Varying a nanobody against a bacterial histidine kinase

A glutamate on one helix of the target, a bacterial histidine kinase, offered its carboxylate to a cluster of serine and threonine hydroxyls on the starting nanobody. This small polar patch was part of a wider interface, which was varied round by round, each variant being compared with the running best. All structures and outcomes here came from computational prediction rather than measurement, and real binding may differ.

Target sequence, possibly a single domain of the protein: MTEDLAELIFEQAPDAIIFADLAGAIRAWNAGAERVFGHTAAEAIGQHLDLIIPEQFREAHWRGYSRALAAGETKYQGQVLPTRAVRRDGETIYVELSFAIIHGREGGGVIGALAHARDITERWIREREQRRELRDLQQRASGDTRATPQTTHTGQPHS

Starting nanobody: EVQLVESGGGLVQAGGSLRLSCAASGFTVSTYTVGWYRQAPGKQRVVVASISSTGTLYYPDSVKGRFTISRDNAKNTVYLQMNSLKPEDTAVYYCAKIRQFSPDFYHWGQGTQVTVSS

Predicted structure:
């Protein structure tokens, strides 16, 4: 095979895939990561994950990263975590993020961490708007109940 | 079997222009991120332009507005147009394909020397 199948699959996967080594340096960054975060692989390779982490969360992120590597596992193994991130242009986005700690072959130790990310910004905004509308409807209903005549008794059922 | 062959380097006066070419074989340039990197004497190799598989362009601030990367998919070739050249642009220029999942991380060309005289 003249082209590496694993590299083609990695590059063309629909979601963002990022691999960082033991020092936290980005060593793999697919086309999905470019679409989600805005940085090209040429820019991202060799940089630290601070590239996409809002400044206020960086210290906590690096403590968690160090603990997961030292333990050889993450407490979030197999979980999808909604996470706020920052794009190259400074825009805030929301991603569903999952992690895996990657081990070397043949009894080798930890070699880094994999992150898989899916942009959920549109869904997040829509759901937030729906929650706002529901709260507004509930407030109007509560504000209107004092004008509605009490028809009968406590605990009356609907229909 | 991946090969990248740079050409077009040379000596040029400050303020001048050069166009570098990178002929690729063994892969399709539009399928991967391909970039131009440079290494000045005693310095690390650094990116100066890239074009991704999606067509997104990247330039560091040091060359933005002066350098332009492009590709010709029919010729499987990537270009670097360098304008308004400065003595600090003097370096060996390399074409490279990003290699995911490899210890090397890049397929490199041989390099072409660019020298900008003051």
């Amino acid at each position: 095979m003249t082209e590496d199948l694993a590299e083609l699959i990695f590059e063309q996967a629909p979601d963002a895939i990022i691999f960082a080594d033991l020092a936290g340096a980005i060593r793999a960054w697919n086309a999905g990561a470019e679409r989600v975060f805005g940085h090209t692989a040429a820019e991202a390779i060799g940089q630290h994950l601070d590239l996409i982490i809002p400044e206020q969360f960086r210290e906590a992120h690096w403590r968690g990263y160090s603990r997961a590597l030292a333990a050889g596992e993450t407490k979030y193994q197999g979980q999808v975590l909604p996470t706020r991130a920052v794009r190259r242009d400074g825009e805030t986005i929301y991603v569903e993020l999952s992690f895996a700690i990657i081990h070397g072959r043949e009894g080798g130790g930890v070699i880094g961490a994999l992150a898989h990310a899916r942009d959920i910004t549109e869904r997040w905004i829509r759901e937030r708007e729906q929650r706002r509308e529901l709260r507004d409807l509930q407030q109007r209903a509560s504000g209107d109940t004092r004008a509605t005549p009490q028809t009968t008794h406590t605990g009356q059922p609907h229909s | 079997e991946v090969q990248l062959v740079e050409s077009g380097g040379g000596l040029v006066q400050a303020g001048g222009s050069l166009r570098l070419s990178c002929a690729a074989s063994g892969f399709t340039v539009s399928t991967y991120t391909v970039g131009w990197y440079r290494q000045a004497p005693g310095k690390q190799r650094v990116v100066v332009a890239s074009i991704s598989s999606t067509g997104t362009l990247y330039y560091p601030d040091s060359v933005k507005g002066r350098f332009t990367i492009s590709r010709d998919n029919a010729k499987n070739t990537v270009y670097l147009q360098m304008n308004s050249l400065k003595p600090e642009d003097t370096a060996v220029y390399y074409c490279a394909k990003i290699r995911q999942f490899s210890p090397d991380f890049y397929h490199w060309g041989q390099g072409t020397q660019v020298t900008v005289s003051s």

Residues are numbered sequentially along each chain, without an antibody numbering scheme. The glutamate was target E34, and its hydrogen-bond partners were S52, T54 and T56 in CDR2, the binder's second recognition loop. In that same loop, S53 hydrogen-bonded to target E11, and Y58 lay against target T40 and E43. In CDR1, Y32 rested on target E7 and L8. In CDR3, K97 formed a salt bridge with target E7, Q100 and F101 sat against target E7 and F10, and F105 leaned on target R27.

Round 1 combined Y32->W in CDR1 with F101->N in CDR3, and the variant was predicted to be a worse binder than the starting design. Both original rings had lain on the target helix bearing E7, L8 and F10. The variant could not be placed reliably, so its contacts were unknown. A larger ring at 32 may have crowded the helix, or a polar amide at 101 may have suited F10 poorly, but the effects could not be separated. Neither mutation was kept.

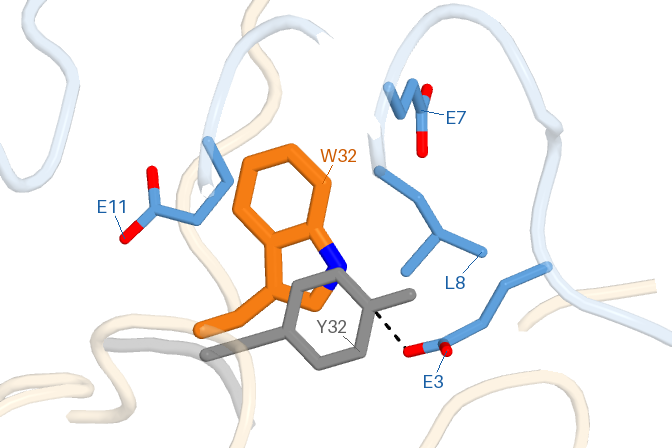
Binder Y32->W is shown with the old side chain in gray, the new one in orange, and target E3, E7, L8 and E11 in blue. In every panel, a dashed line is a polar contact in that particular model; the text follows the consensus of the predictions, so the two can differ.

Round 2 introduced S50->G in CDR2, with which the binder was expected to attach more firmly. The serine had only grazed target T40 and A42, and the glycine just brushed A42. Elsewhere, binder T33 settled against target A41 and A42, while binder Q100 lost its packing against target E7. Removing the side chain probably let the binder sit closer to the alanines, whose small methyl groups require a near approach. This variant became the running best.

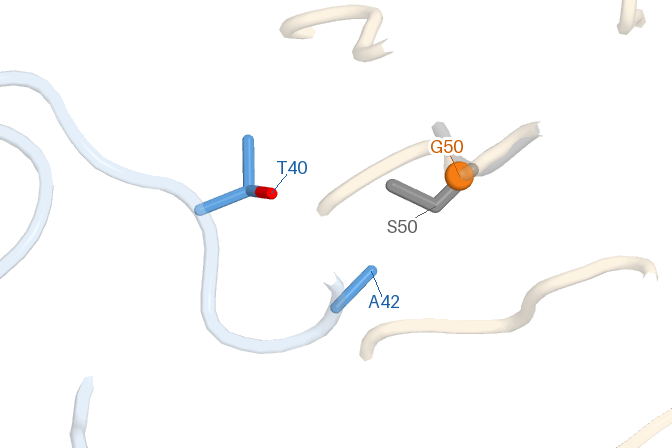
Binder S50->G is shown beside target T40 and A42.

In round 3, the T56->N variant roughly kept its predicted affinity. The CDR2 threonine had hydrogen-bonded to target E34 and rested against E34 and T40. Asparagine, whose amide can also donate to a carboxylate, preserved the bond and the packing at E34 but gave up T40, apparently at little cost. The running best was unchanged.

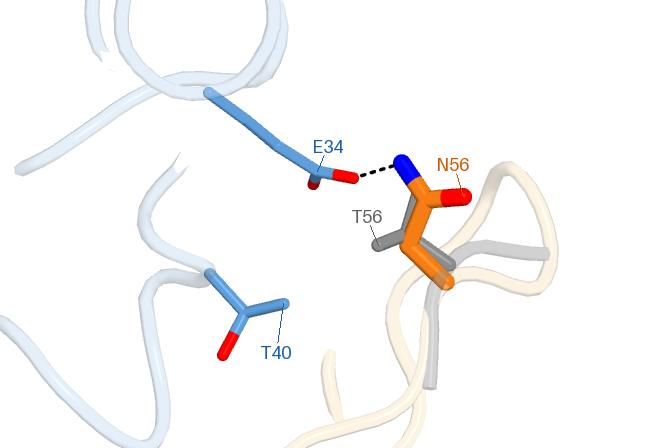
Binder T56->N is shown with target E34 and T40.

Round 4 tried Y32->N in CDR1, giving a far worse predicted binder than the running best. Tyrosine had spread its ring over target E7 and L8, and no dependable arrangement emerged with asparagine. A short polar side chain plausibly could not cover the leucine and the nonpolar stem of the glutamate. The tyrosine stayed.

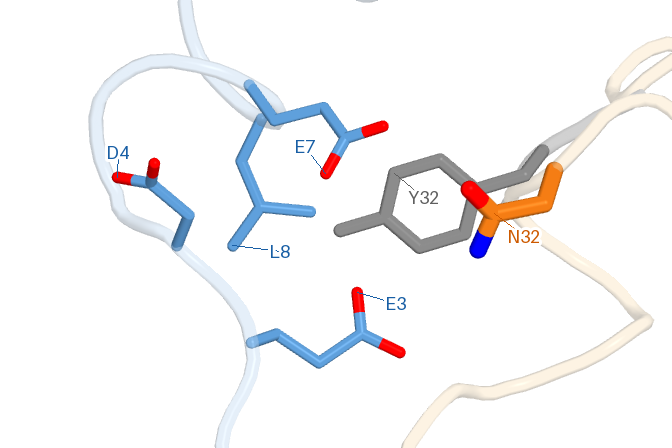
Binder Y32->N is shown near target E3, D4, E7 and L8.

Carrying T56->H in round 5, the binder was expected to attach much less firmly. The threonine had bonded to target E34 and lain against T40, whereas the histidine variant had no trustworthy placement. Since asparagine had been tolerated here, the likely difficulty was fitting a bulkier, rigid ring beside E34. The mutation was discarded.

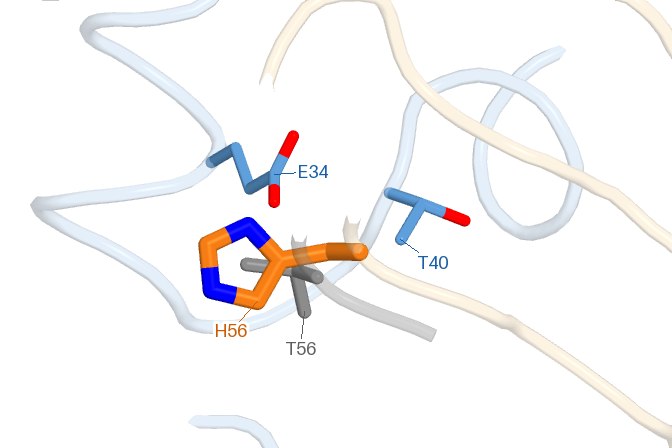
Binder T56->H is shown alongside target E34 and T40.

In round 6, the variant with G50->S in CDR2 and F105->Y in CDR3 lost predicted affinity. The restored serine again skimmed target T40 and A42, and binder T33 came away from target A41. Phenylalanine at 105 had touched target R27 and I45, while the more polar tyrosine retained only R27. Binder Y58 also gained contact with target R88. Undoing round 2 could have been enough to explain the decline, so the tyrosine's own effect remained uncertain. Neither mutation went forward.

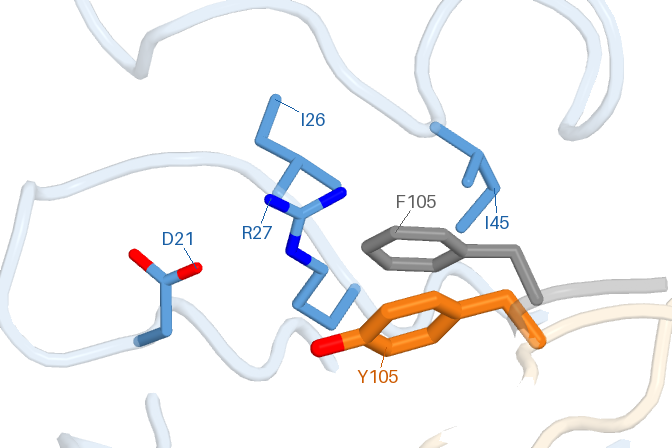
Binder F105->Y is shown among target D21, I26, R27 and I45.

Round 7 made S53->Y in CDR2, and the variant was computed to be a far worse binder than the running best. Serine had hydrogen-bonded to target E11, and the variant's position on the target was unresolved. Tyrosine also has a hydroxyl, but holds it at the far end of a large ring, probably too far out to make the same bond. The serine was retained.

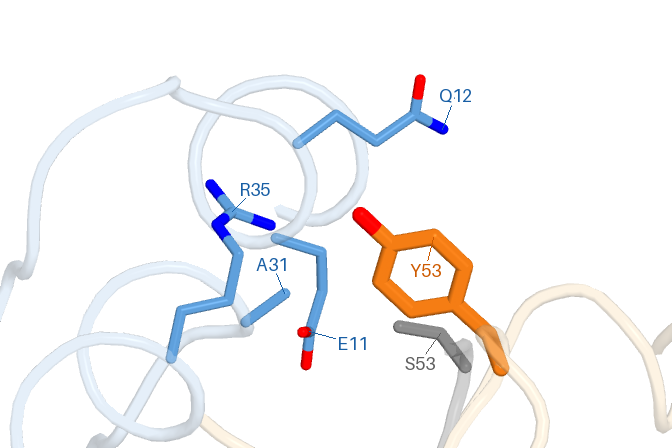
Binder S53->Y is shown with target E11, Q12, A31 and R35.

Round 8 paired Y58->P in CDR2 with R99->K in CDR3, and the binder was predicted to hold on much less firmly. Y58 had rested on target E43, while R99 had made only glancing contact with target E7 and R27. No reliable complex was obtained. Proline, which removes the ring and constrains the backbone, seemed a likelier cause than the charge-preserving lysine, although the pairing left this unproven. Both were dropped.

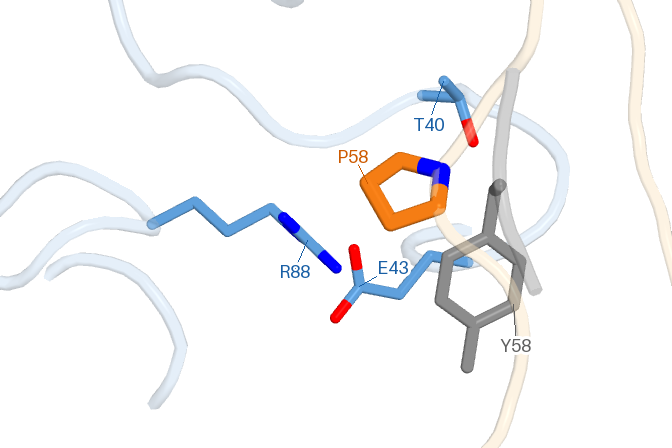
Binder Y58->P is shown near target T40, E43 and R88, with the variant laid onto the earlier design's pose.

In round 9, the F101->I variant gained predicted affinity. The CDR3 phenylalanine had lain against target E7 and F10. Isoleucine kept the F10 contact, and binder I98 newly reached target A42. A more compact hydrophobic side chain may have satisfied F10 while letting the loop settle more comfortably. The mutation joined S50->G in the running best.

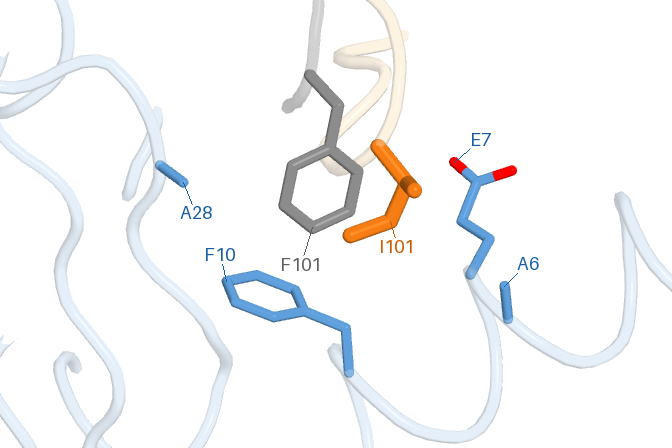
Binder F101->I is shown beside target A6, E7, F10 and A28.

Round 10 tried Y58->N in CDR2, which was modelled as a far worse binder than the running best. Tyrosine had covered target A42 and E43. Asparagine hydrogen-bonded to the backbone and side chain of target T40 and touched T40, E43 and R88. Meanwhile, binder V47 met target A42, and binder I98 parted from target I45. These contacts did not readily explain so large a loss, though the new hydrogen bonds may have been poor compensation for a broad ring, since polar groups must shed water to pair up. Y58 stayed.

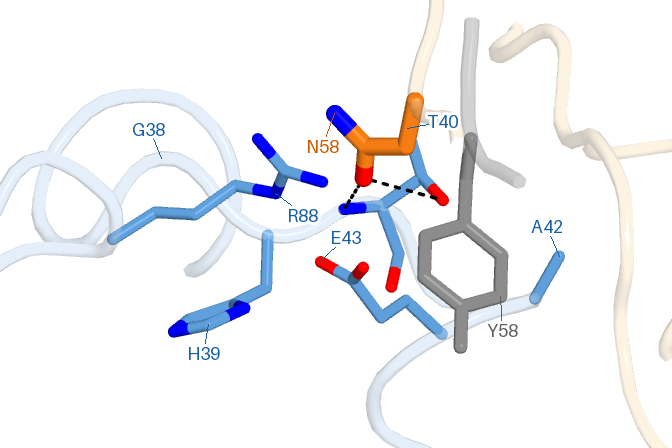
Binder Y58->N is shown with target T40, A42, E43 and R88.

With T33->V in CDR1 and T54->L in CDR2, the binder of round 11 was expected to attach about as firmly as the running best. Position 33 shifted its contact from target A42 to A41. At 54, leucine exchanged the hydrogen bond to target E34 for packing against A31, E34 and R35. Binder S53 gained packing on target E11, as did binder Q100 on target A28 and W29. However, binder K97 lost its salt bridge to target E7, and binder I98 left target A41 and A42. Gains and losses may have cancelled, and the pair was not adopted.

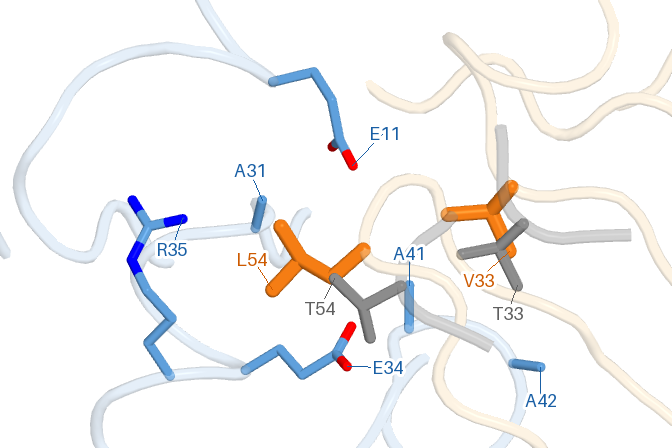
Binder T54->L and T33->V are shown with target E11, A31, E34, R35, A41 and A42.

In round 12, the G50->L variant suffered a large loss of predicted affinity. Glycine had sat just within reach of target A42, and the leucine variant found no convincing placement. Because even serine had fared worse than glycine at this CDR2 position, leucine probably took up room needed for a close approach. Glycine was kept.

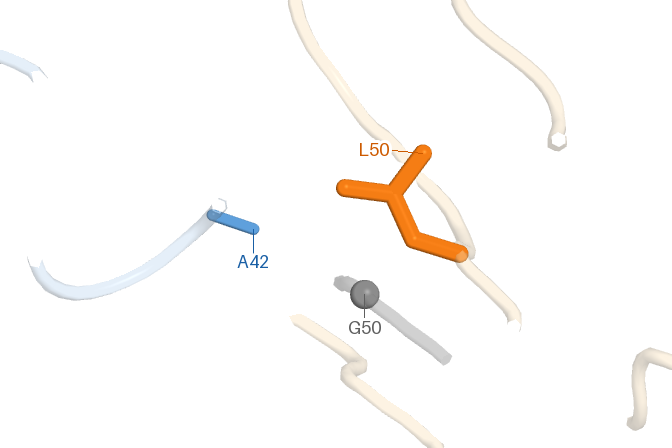
Binder G50->L is shown next to target A42.

Round 13 combined G50->V and S52->N, both in CDR2, and gave a far worse predicted binder than the running best. G50 had bordered target A42, and S52 had bonded to target E34 while touching T40. The new contacts could not be determined. Crowding by valine would fit the other results at position 50, but the longer side chain at 52 could also have contributed. Both mutations were set aside.

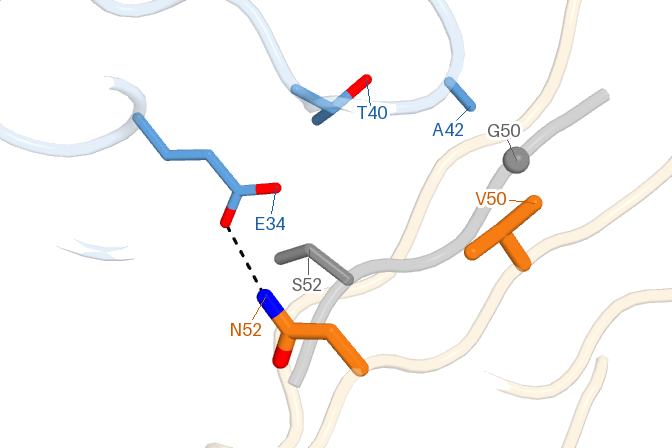
Binder S52->N and G50->V are shown near target E34, T40 and A42.

Carrying T31->L in CDR1 and T56->A in CDR2, the binder of round 14 was predicted to attach more firmly. T31 had made no consistent contact, whereas leucine lay against target L8, a natural hydrophobic partner. Alanine at 56 surrendered the hydrogen bond to target E34 and only brushed E34 and T40. Binder Y32 gained a hydrogen bond to target E3, binder S53 and Y58 added packing on target E11 and T40 respectively, and binder I98 left target A42. The leucine contact was a plausible source of the gain, but neither mutation was tested alone. Both entered the running best.

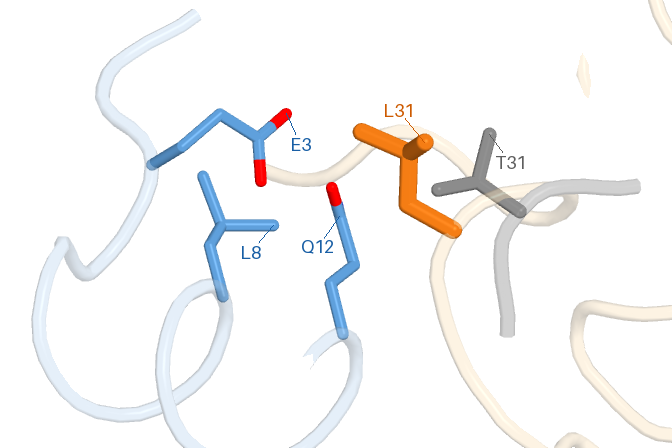
Binder T31->L is shown with target E3, L8 and Q12.

In round 15, the variant with Y32->L in CDR1 and S53->N in CDR2 lost a great deal of predicted affinity. Leucine touched target E7 and E11 but lacked the tyrosine's contact with L8 and its hydrogen bond to E3. Asparagine lost the serine's bond to target E11 and merely grazed E11 and A31. Binder T28 also lost its hydrogen bonds to target E3, and binder T33 left target A42. Together, the mutations appeared to loosen the hold along the target's first helix, and neither was kept.

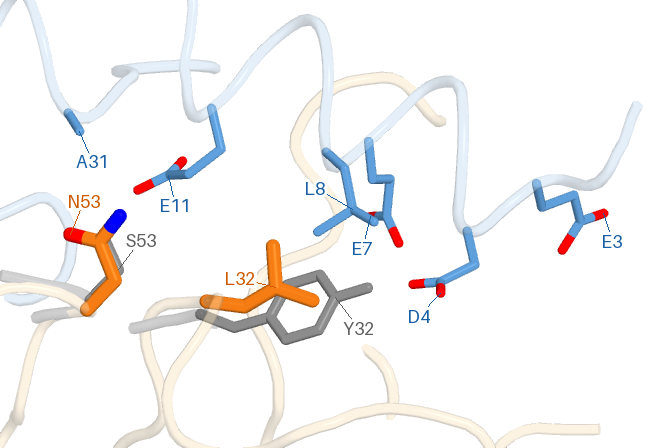
Binder Y32->L and S53->N are shown with target E3, D4, E7, L8, E11 and A31.

Round 16 made S52->D in CDR2, and the variant was predicted to be a far worse binder than the running best. Serine had donated a hydrogen bond to target E34, and no credible complex emerged with aspartate. An ionized aspartate cannot donate that bond and would bring a negative charge up to the glutamate, so repulsion was a likely cause. The mutation was rejected.

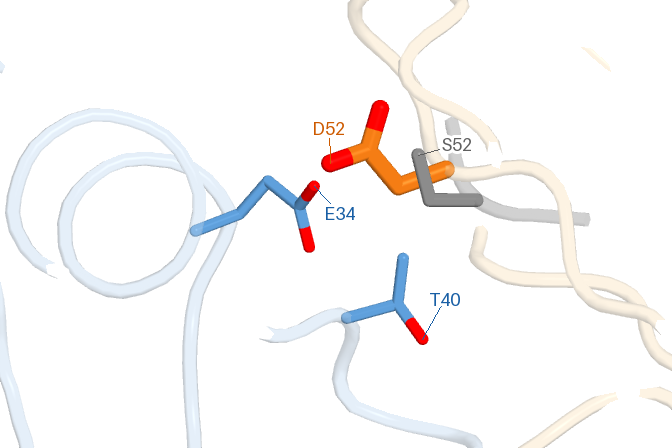
Binder S52->D is shown beside target E34 and T40.

The best design overall was that of round 14, which carried T31->L, S50->G, T56->A and F101->I and was predicted to bind far better than the start.

Its sequence: EVQLVESGGGLVQAGGSLRLSCAASGFTVSLYTVGWYRQAPGKQRVVVAGISSTGALYYPDSVKGRFTISRDNAKNTVYLQMNSLKPEDTAVYYCAKIRQISPDFYHWGQGTQVTVSS

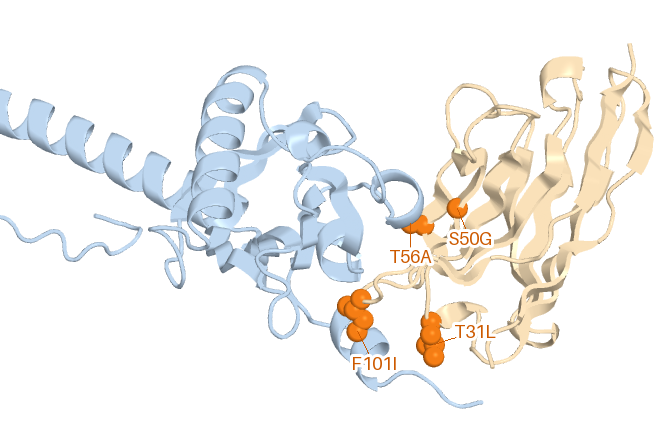
The whole final complex is shown with the target in pale blue, the binder in pale orange, and the side chains that differ from the start as orange spheres.

Along the target's first helix, the predictions favored hydrophobic cover edged with hydrogen bonds. Binder Y32 lay over target E7 and L8 and, along with binder T28, bonded to target E3. Every variant that replaced this tyrosine fared worse. Leucine at binder 31 added contact with target L8, and isoleucine was preferred to phenylalanine at 101, ending up against target A6, E7 and F10. Binder Q100 on target F10 and W29, K97 paired with target E7, and F105 on target R27 completed this side, though none was varied alone.

Facing target E11 and E34, the predictions favored small, neutral hydrogen-bond donors, particularly the serines at binder 52 and 53. Positions 54 and 56 were more forgiving, since each gave up its bond to E34 in a paired change without a net loss. Around target T40 to E43, the preference was for glycine at binder 50, which seemed to let T33 approach the alanines, and for tyrosine at 58. The changes to avoid, by these predictions, were added bulk at 50 or 53, histidine at 56, a negative charge at 52, and a small polar side chain in place of the ring at 32 or 58.